The starting design is a 90-residue helical minibinder that lays its fifth helix across the strands and loops of its target, a MoaD/ThiS family protein from Eubacteriales.

Target: MALIRFLAPFNKITKVDSLQLDVKSIREMAGELVNIFGKEMDVILNKEGELSPGIVILVNRRNAHTLKGADTVLQEDSEVIIVPYIYGG

Starting design: SGASPKQQVALLVRFLMGSKDKKIVKKAKKLGKKAKKADEKEAEKLLKKALKLFKKVGGTVAELDADMAQYNPDDLQIVAEAALDNIALQ

Structure prediction before any mutation:
Amino acid sequence: MALIRFLAPFNKITKVDSLQLDVKSIREMAGELVNIFGKEMDVILNKEGELSPGIVILVNRRNAHTLKGADTVLQEDSEVIIVPYIYGG
Amino acid sequence: SGASPKQQVALLVRFLMGSKDKKIVKKAKKLGKKAKKADEKEAEKLLKKALKLFKKVGGTVAELDADMAQYNPDDLQIVAEAALDNIALQ
């Protein structure tokens, strides 16, 4: 199971700070998060199915944009941190 | 504030990247790239520059403090590192 951590403000959408998921890629994770939490989580991938530039995903503390993006493989004990790269107010 | 100079630069640059003024965005990118590599003394110098830009676009220390306050210390470090890493990829 991969451990998915939600930093502010995503933890306000999910109402939890973390979740374990049986997912094998960032793409699969993104789909499952929408299934669980609804359309508010539909910000991880763009409409082309690639990682949104407005989101930073860390897989074992490495930026998924430097790996394989949405196709980055998740292992049994992977830590995934979802960090908003949202401009301030 | 309780945040290190580098952490404060990271949050300020993240905010400034949303400016409609392209010159501000260019300056913010440059500060972020330097901050990623900076030691503590250089980060302090970069913070003064970042605060100048932040105030120029109407930002206040209270707004910076409020942005930092939404994170516990471990999460603040993660957010700051992610912000600087993402800027370096630009």
């Amino acid at each position: 199971m991969a451990l998915i951590r939600f930093l502010a403000p995503f933890n306000k959408i999910t109402k939890v700070d973390s979740l374990q998921l049986d997912v094998k890629s960032i793409r699969e994770m993104a789909g499952e998060l929408v299934n669980i939490f609804g359309k508010e989580m539909d910000v991880i991938l763009n409409k082309e199915g690639e990682l949104s530039p407005g989101i930073v995903i860390l897989v074992n503390r490495r930026n998924a944009h430097t790996l394989k993006g949405a196709d980055t493989v998740l292992q049994e004990d992977s830590e995934v941190i979802i960090v908003p790269y949202i401009y301030g107010g | 504030s309780g945040a290190s100079p580098k952490q404060q630069v990271a949050l300020l640059v993240r905010f400034l990247m949303g400016s409609k003024d392209k010159k501000i965005v260019k300056k913010a990118k440059k500060l972020g790239k330097k901050a990623k590599k900076a030691d503590e003394k250089e980060a302090e110098k970069l913070l003064k520059k970042a605060l100048k830009l932040f105030k120029k676009v109407g930002g206040t220390v209270a707004e910076l403090d409020a942005d930092m306050a939404q994170y516990n210390p471990d999460d603040l470090q993660i957010v700051a590192e992610a912000a600087l890493d993402n800027i370096a990829l630009q």

Along that helix, Asp75 forms a salt bridge with the target's Arg5, while Ile78, Val79 and Ala82 cover a hydrophobic patch made of the target's Leu7, Ile81 and Val83. Farther along, Asn86 meets the target's Val56 and Tyr85, and Leu89 its Thr66. The binder's loop residue Tyr71 and first helix add flanking contacts. Every structure and binding outcome here is computed, and none is measured.

The first mutant combines Gly18 to Pro, Ala82 to Lys and Leu89 to Phe. Predicted effect on affinity: very detrimental. No reliable pose emerges. Ala82 sat against the target's Val83, an awkward spot for a long, charged lysine. Proline could also distort the first helix, and phenylalanine could crowd the target's Thr66, so the cause is unresolved.

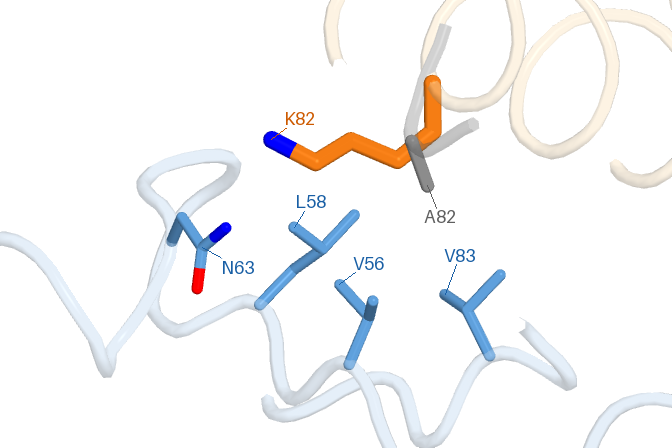
Ala82 to Lys near the target's Val56, Leu58 and Val83, with the old side chain gray, the new one orange and target residues blue. In every panel, a dashed line is a polar contact in that particular model; the discussion ignores those that don't recur across predictions.

With Ile78 to Asn, predicted affinity roughly matches the starting design, which remains the current lead. Isoleucine packed against the target's Leu7 and Ile81, whereas the polar asparagine only grazes its Leu58 and Arg61. The binder shifts, and Gln70 takes over Tyr71's hydrogen bond to the backbone of target Ala8. That rearrangement may offset the lost packing.

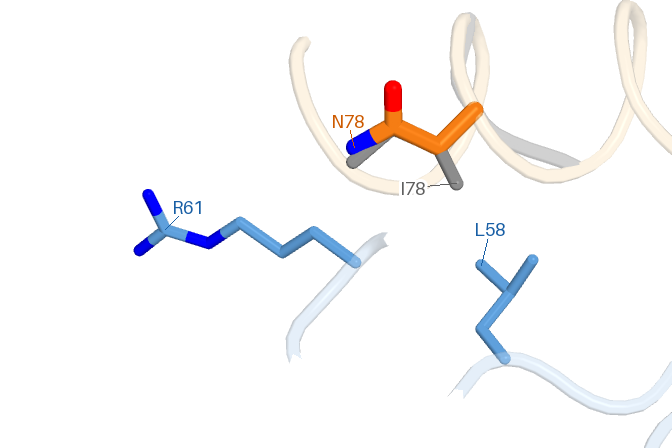
Ile78 to Asn near the target's Leu58 and Arg61, with the old binder laid onto the new pose.

Next is Asn86 to His, and the modelled interaction benefits. Histidine keeps the contacts with the target's Val56 and Tyr85, adds packing against its His65 and hydrogen bonds to its Asn63. A compact ring with polar nitrogens seems well suited to this partly polar site. This mutant becomes the current lead.

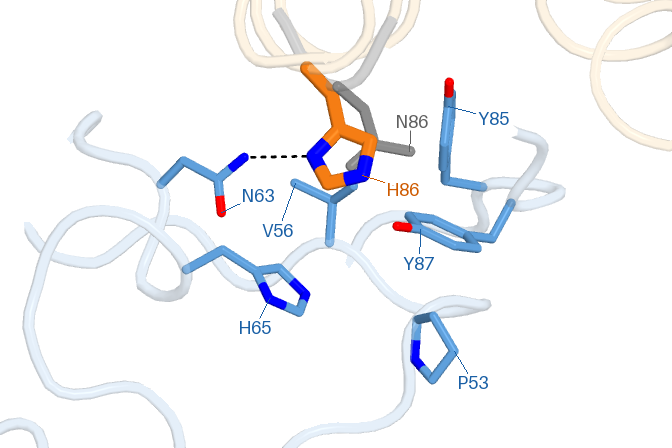
Asn86 to His among the target's Val56, Asn63, His65 and Tyr85.

Together, Arg14 to Phe, Met17 to Ile and His86 to Trp are predicted to strongly disfavor complex formation. The binder has no dependable placement. Phenylalanine cannot reproduce Arg14's side-chain hydrogen bonding toward the backbone of target Pro84, and tryptophan may be too bulky for histidine's site. Met17 made only glancing contacts, but cannot be excluded.

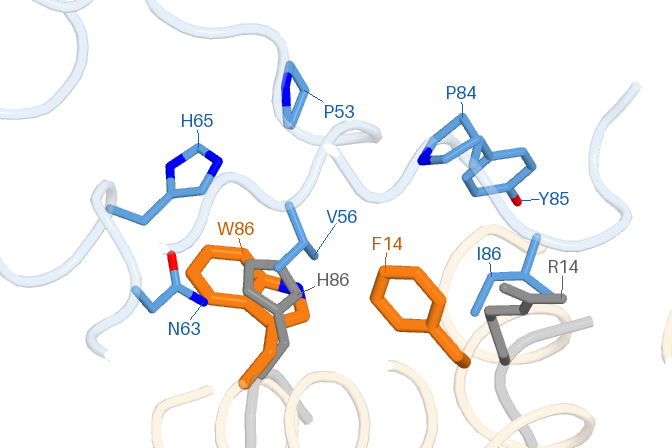
His86 to Trp and Arg14 to Phe near the target's Asn63, His65, Pro84 and Tyr85.

The model suggests that Met17 to Lys, Val79 to Leu and Gln90 to Val leave affinity far lower than before. The pose is again uncertain. Leucine may overfill the space Val79 occupied against the target's Val83, lysine brings charge to the interface edge, and valine cannot make Gln90's hydrogen bond to the target's Tyr87.

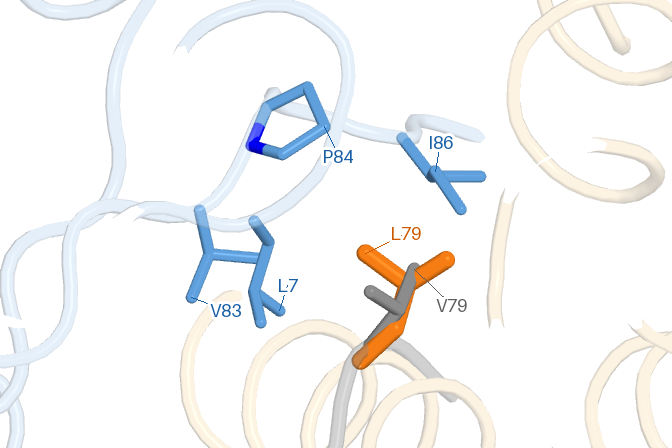
Val79 to Leu near the target's Leu7, Val83 and Pro84.

Another mutant carries Arg14 to Lys, Ala83 to Trp and His86 to Tyr. Expected effect on affinity: detrimental. All three original residues touched the target's Tyr85, and lysine and tyrosine would alter the hydrogen bonding to its Pro84 and Asn63. Without a trustworthy pose, their separate effects cannot be read.

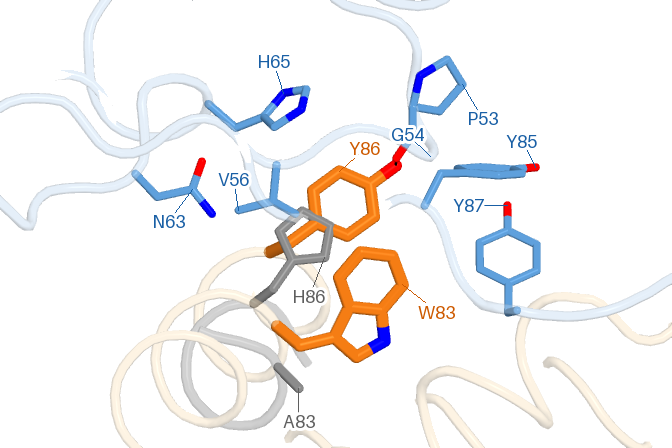
His86 to Tyr and Ala83 to Trp near the target's Val56, Asn63, His65 and Tyr85.

With Asp75 to Glu, computed affinity is about level with the current lead. The longer side chain still packs against the target's Leu7 but loses the salt bridge to its Arg5. That particular pairing appears dispensable, at least while the negative charge stays. The replacement is not kept.

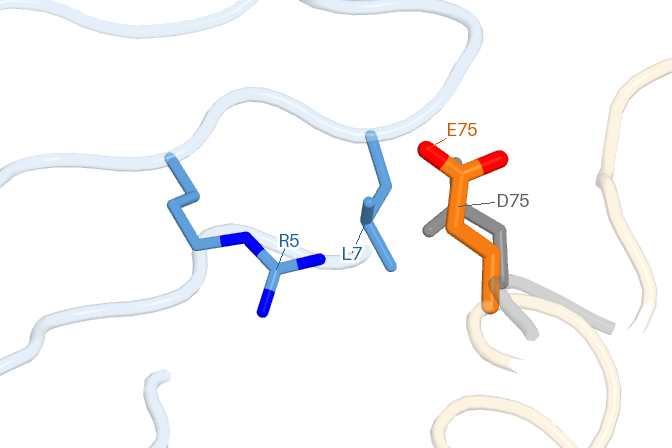
Asp75 to Glu beside the target's Arg5 and Leu7.

When Tyr71 to Phe is paired with Asp75 to Asn, the predicted interaction suffers. Lacking the hydroxyl, phenylalanine loses the hydrogen bond to the backbone of target Ala8 and only brushes that loop. Asparagine reduces the salt bridge with target Arg5 to a neutral hydrogen bond. Either change could be responsible.

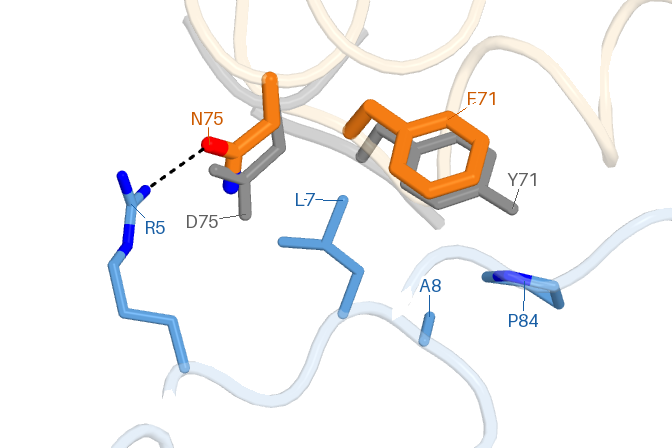
Asp75 to Asn and Tyr71 to Phe near the target's Arg5, Leu7 and Ala8.

Asp74 to Glu with Gln90 to Glu seems, in the model, to favor complex formation. Asp74 had no consistent contact, and the longer glutamate just reaches the target's Arg61. Glu90, meanwhile, gives up the hydrogen bond to target Tyr87. Attraction to the arginine may help, though these contacts explain little. Both replacements join the current lead.

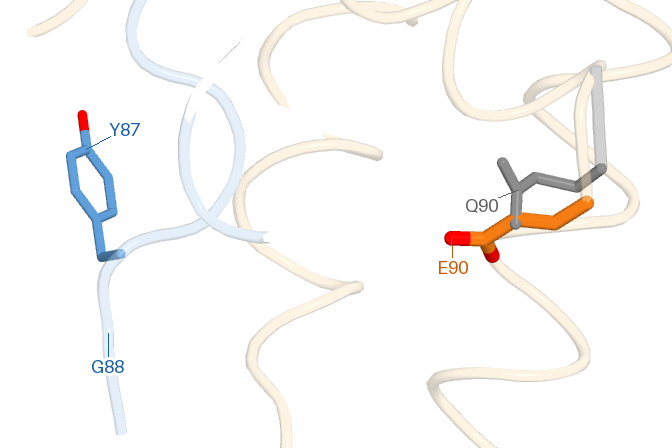
Gln90 to Glu near the target's Tyr87 and Gly88.

The model puts affinity after Asn72 to Ser about where it was. Neither residue at this loop position holds a contact with the target, so exchanging one small polar side chain for another plausibly matters little. The current lead keeps Asn72.

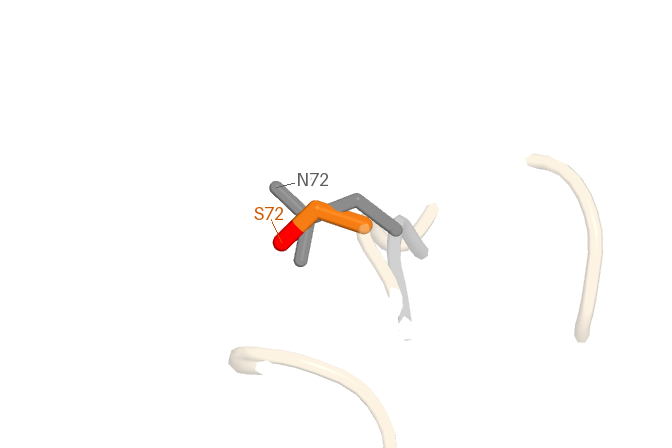
Asn72 to Ser, with no target residue close enough to be drawn.

Then comes Gln70 to Glu. Predicted effect on affinity: detrimental. This fourth-helix residue trades packing on the target's Ala8 for a salt bridge with its Lys12, while binder Ile78 moves from the target's Leu7 to its Arg61. An exposed salt bridge competes with water and may not repay the lost packing.

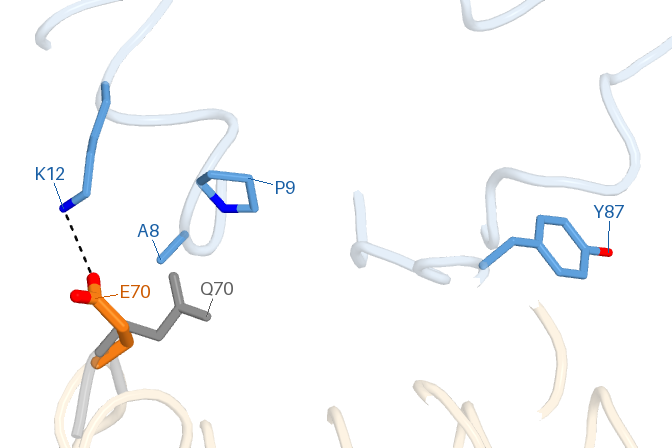
Gln70 to Glu near the target's Ala8, Pro9 and Lys12.

With Gln70 to Phe and Tyr71 to Glu, computed affinity drops far below the current lead. No convincing pose remains. Both original residues rested on the target's Ala8, and Tyr71 also hydrogen bonded to its backbone. Changing them together probably dismantles this anchor.

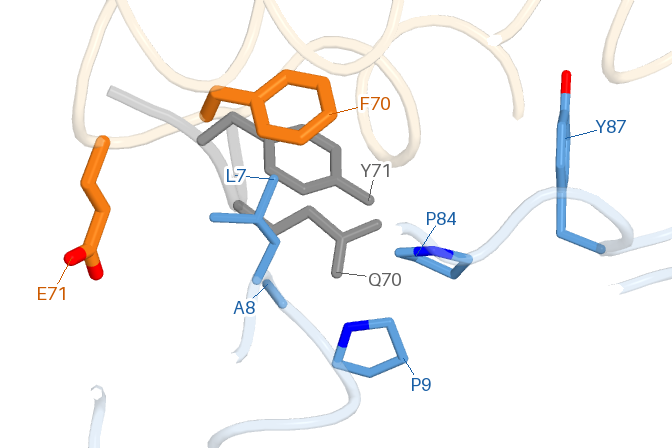
Tyr71 to Glu and Gln70 to Phe near the target's Leu7, Ala8 and Pro9.

In the mutant with Phe15 to Arg, Asp75 to Glu and Ala83 to Trp, the modelled interaction benefits greatly. Alanine touched only the target's Tyr85, but tryptophan spreads over its Val83, Pro84 and Tyr85 and hydrogen bonds to the Pro84 backbone, as binder Arg14 formerly did. Glu75 rests on target Leu7, and Glu74 picks up the salt bridge to target Arg5. Position 15 makes no lasting contact before or after.

The tryptophan is the likeliest contributor, although it is never tested alone. Its success here also suggests that the earlier Trp83 mutant was held back by Lys14 or Tyr86. All three replacements are carried forward.

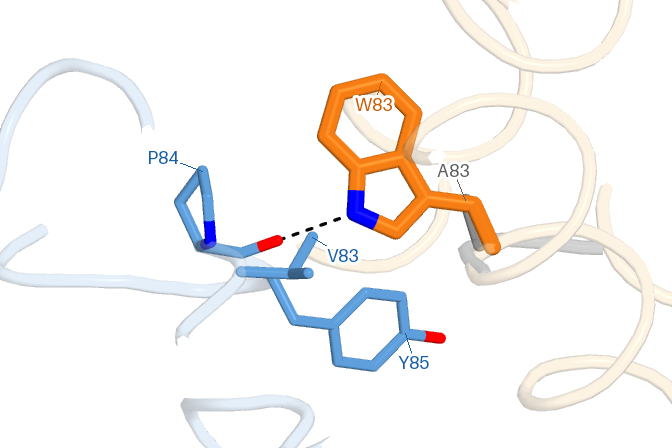
Ala83 to Trp against the target's Val83, Pro84 and Tyr85.

Relative to this new lead, Gly18 to Ala is predicted to disfavor complex formation. Glycine barely reached the target's Ile86, and alanine now packs against it. The extra contact does not explain a loss, unless even a methyl group hinders the first helix from settling close.

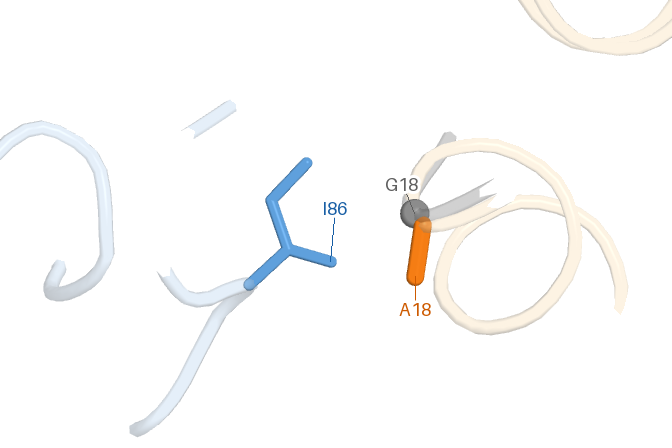
Gly18 to Ala beside the target's Ile86.

The model suggests that Tyr71 to Met, Ala82 to Asn and Ile87 to Asn leave affinity much lower. It finds no credible pose. Methionine lacks the hydroxyl that reached target Ala8, and the asparagines put polar amides where nonpolar side chains met the target's Leu58 and Tyr85. Any of these could contribute.

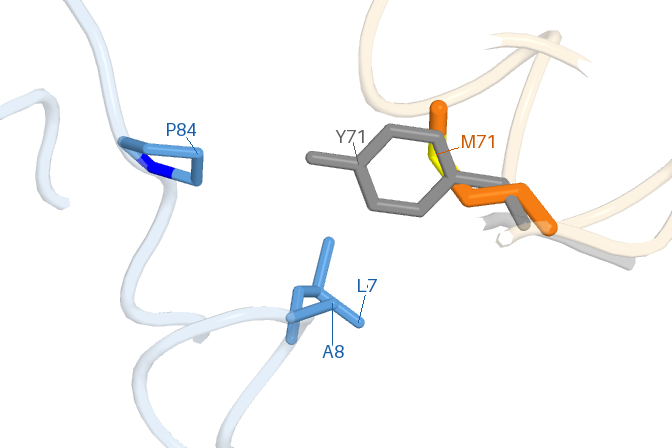
Tyr71 to Met near the target's Leu7, Ala8 and Pro84, with the mutant laid onto the earlier design's pose.

Glu75 to Leu is tried alone. Expected effect on affinity: severely detrimental. Glutamate's only steady contact was with the target's Leu7, which might seem to suit leucine, yet the pose becomes unreliable. Since aspartate and glutamate both work here, negative charge near the target's Arg5 may matter even without a direct salt bridge.

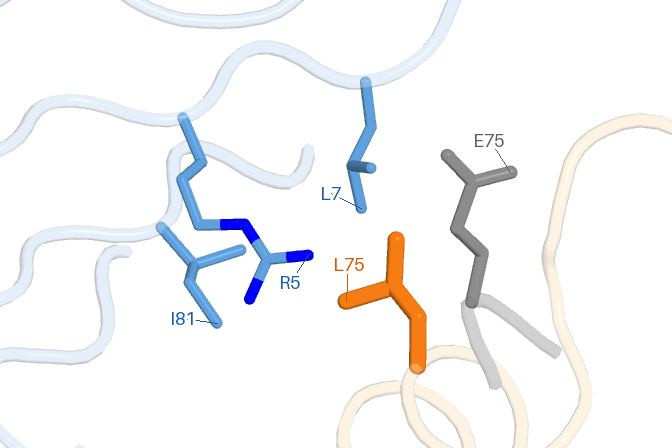
Glu75 to Leu near the target's Arg5, Leu7 and Ile81.

With Asp85 to Glu, Leu89 to Ser and Glu90 to Gln, predicted affinity falls sharply. Serine loses leucine's packing on the target's Thr66, Gln90 drops a faint contact with its Tyr85, and binder position 85 stays out of contact. Arg14 and Ile87 also lose their hold on target Tyr85, while His86 gains a hydrogen bond to the backbone of target Pro53. Leu89 may help seat this end of the helix, though it is not isolated.

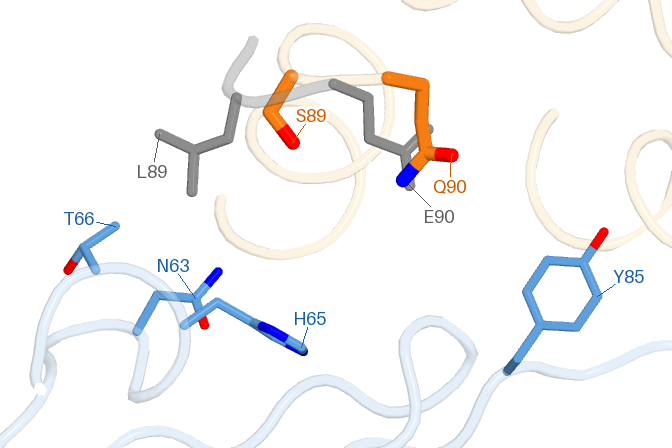
Leu89 to Ser and Glu90 to Gln near the target's His65, Thr66 and Tyr85.

Under Met17 to Trp with Glu75 to Val, the computed interaction suffers badly. No settled pose results. Tryptophan adds bulk where methionine skimmed the target's Tyr85 and Ile86. Valine removes the charge near its Arg5, as leucine did, and is also a poor helix former.

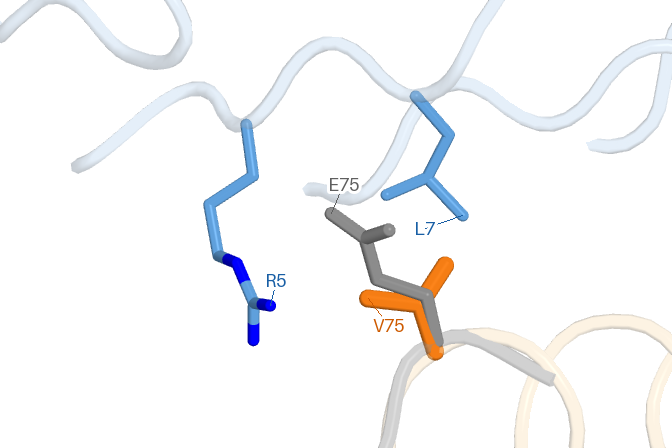
Glu75 to Val near the target's Arg5 and Leu7, with the mutant laid onto the earlier design's pose.

Glu75 to Val with Leu89 to Gln is predicted to heavily disfavor complex formation. The placement is again doubtful. Glutamine puts a polar group where leucine covered the target's Thr66, so both replacements are suspect, but the result fits the other hydrophobic replacements at position 75.

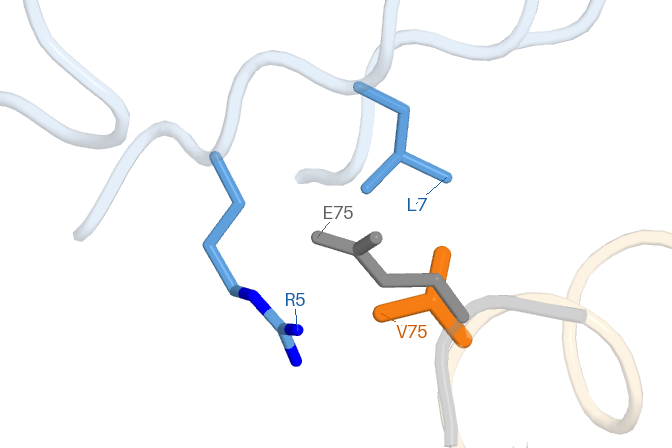
Glu75 to Val beside the target's Arg5 and Leu7, with this mutant laid onto the earlier design's pose.

The best design overall carries Phe15 to Arg, Asp74 to Glu, Asp75 to Glu, Ala83 to Trp, Asn86 to His and Gln90 to Glu. It has a confidently modelled interface and is predicted to bind far better than the start.

Final design: SGASPKQQVALLVRRLMGSKDKKIVKKAKKLGKKAKKADEKEAEKLLKKALKLFKKVGGTVAELDADMAQYNPEELQIVAEAWLDHIALE

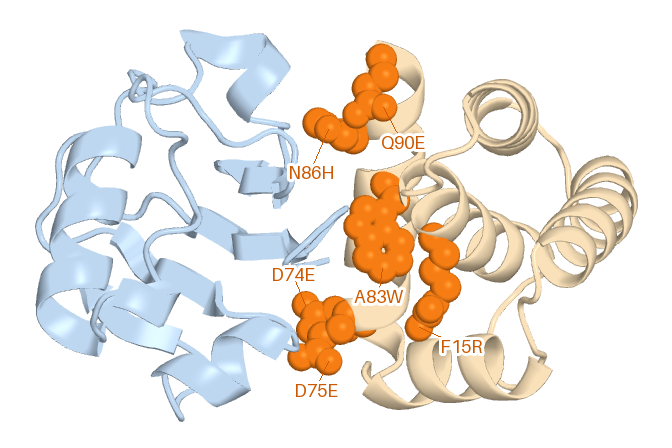
The final complex, with the target pale blue, the binder pale orange and side chains that differ from the start as orange spheres.

For this target, the predictions favor a helix with acidic residues at binder positions 74 and 75, near the target's Arg5 and Arg61, and a nonpolar middle over its strands. Ile78, Val79 and Ala82 supply that middle, although position 78 tolerates asparagine. The best design adds tryptophan at 83 over the target's Val83, Pro84 and Tyr85. Histidine at 86, beside the target's Asn63 and His65, is the clearest gain from a single replacement. On the flanks, the predictions support keeping Gln70 and Tyr71 against target Ala8, Arg14 and Ile87 against target Tyr85, and Leu89 against target Thr66, mostly on evidence from combined replacements.

They argue against a hydrophobic residue at binder position 75, glutamate at 70 and even a small side chain at 18. Larger rings at 86 and polar residues at 82 or 89 also look unfavorable, though these only appear alongside other changes.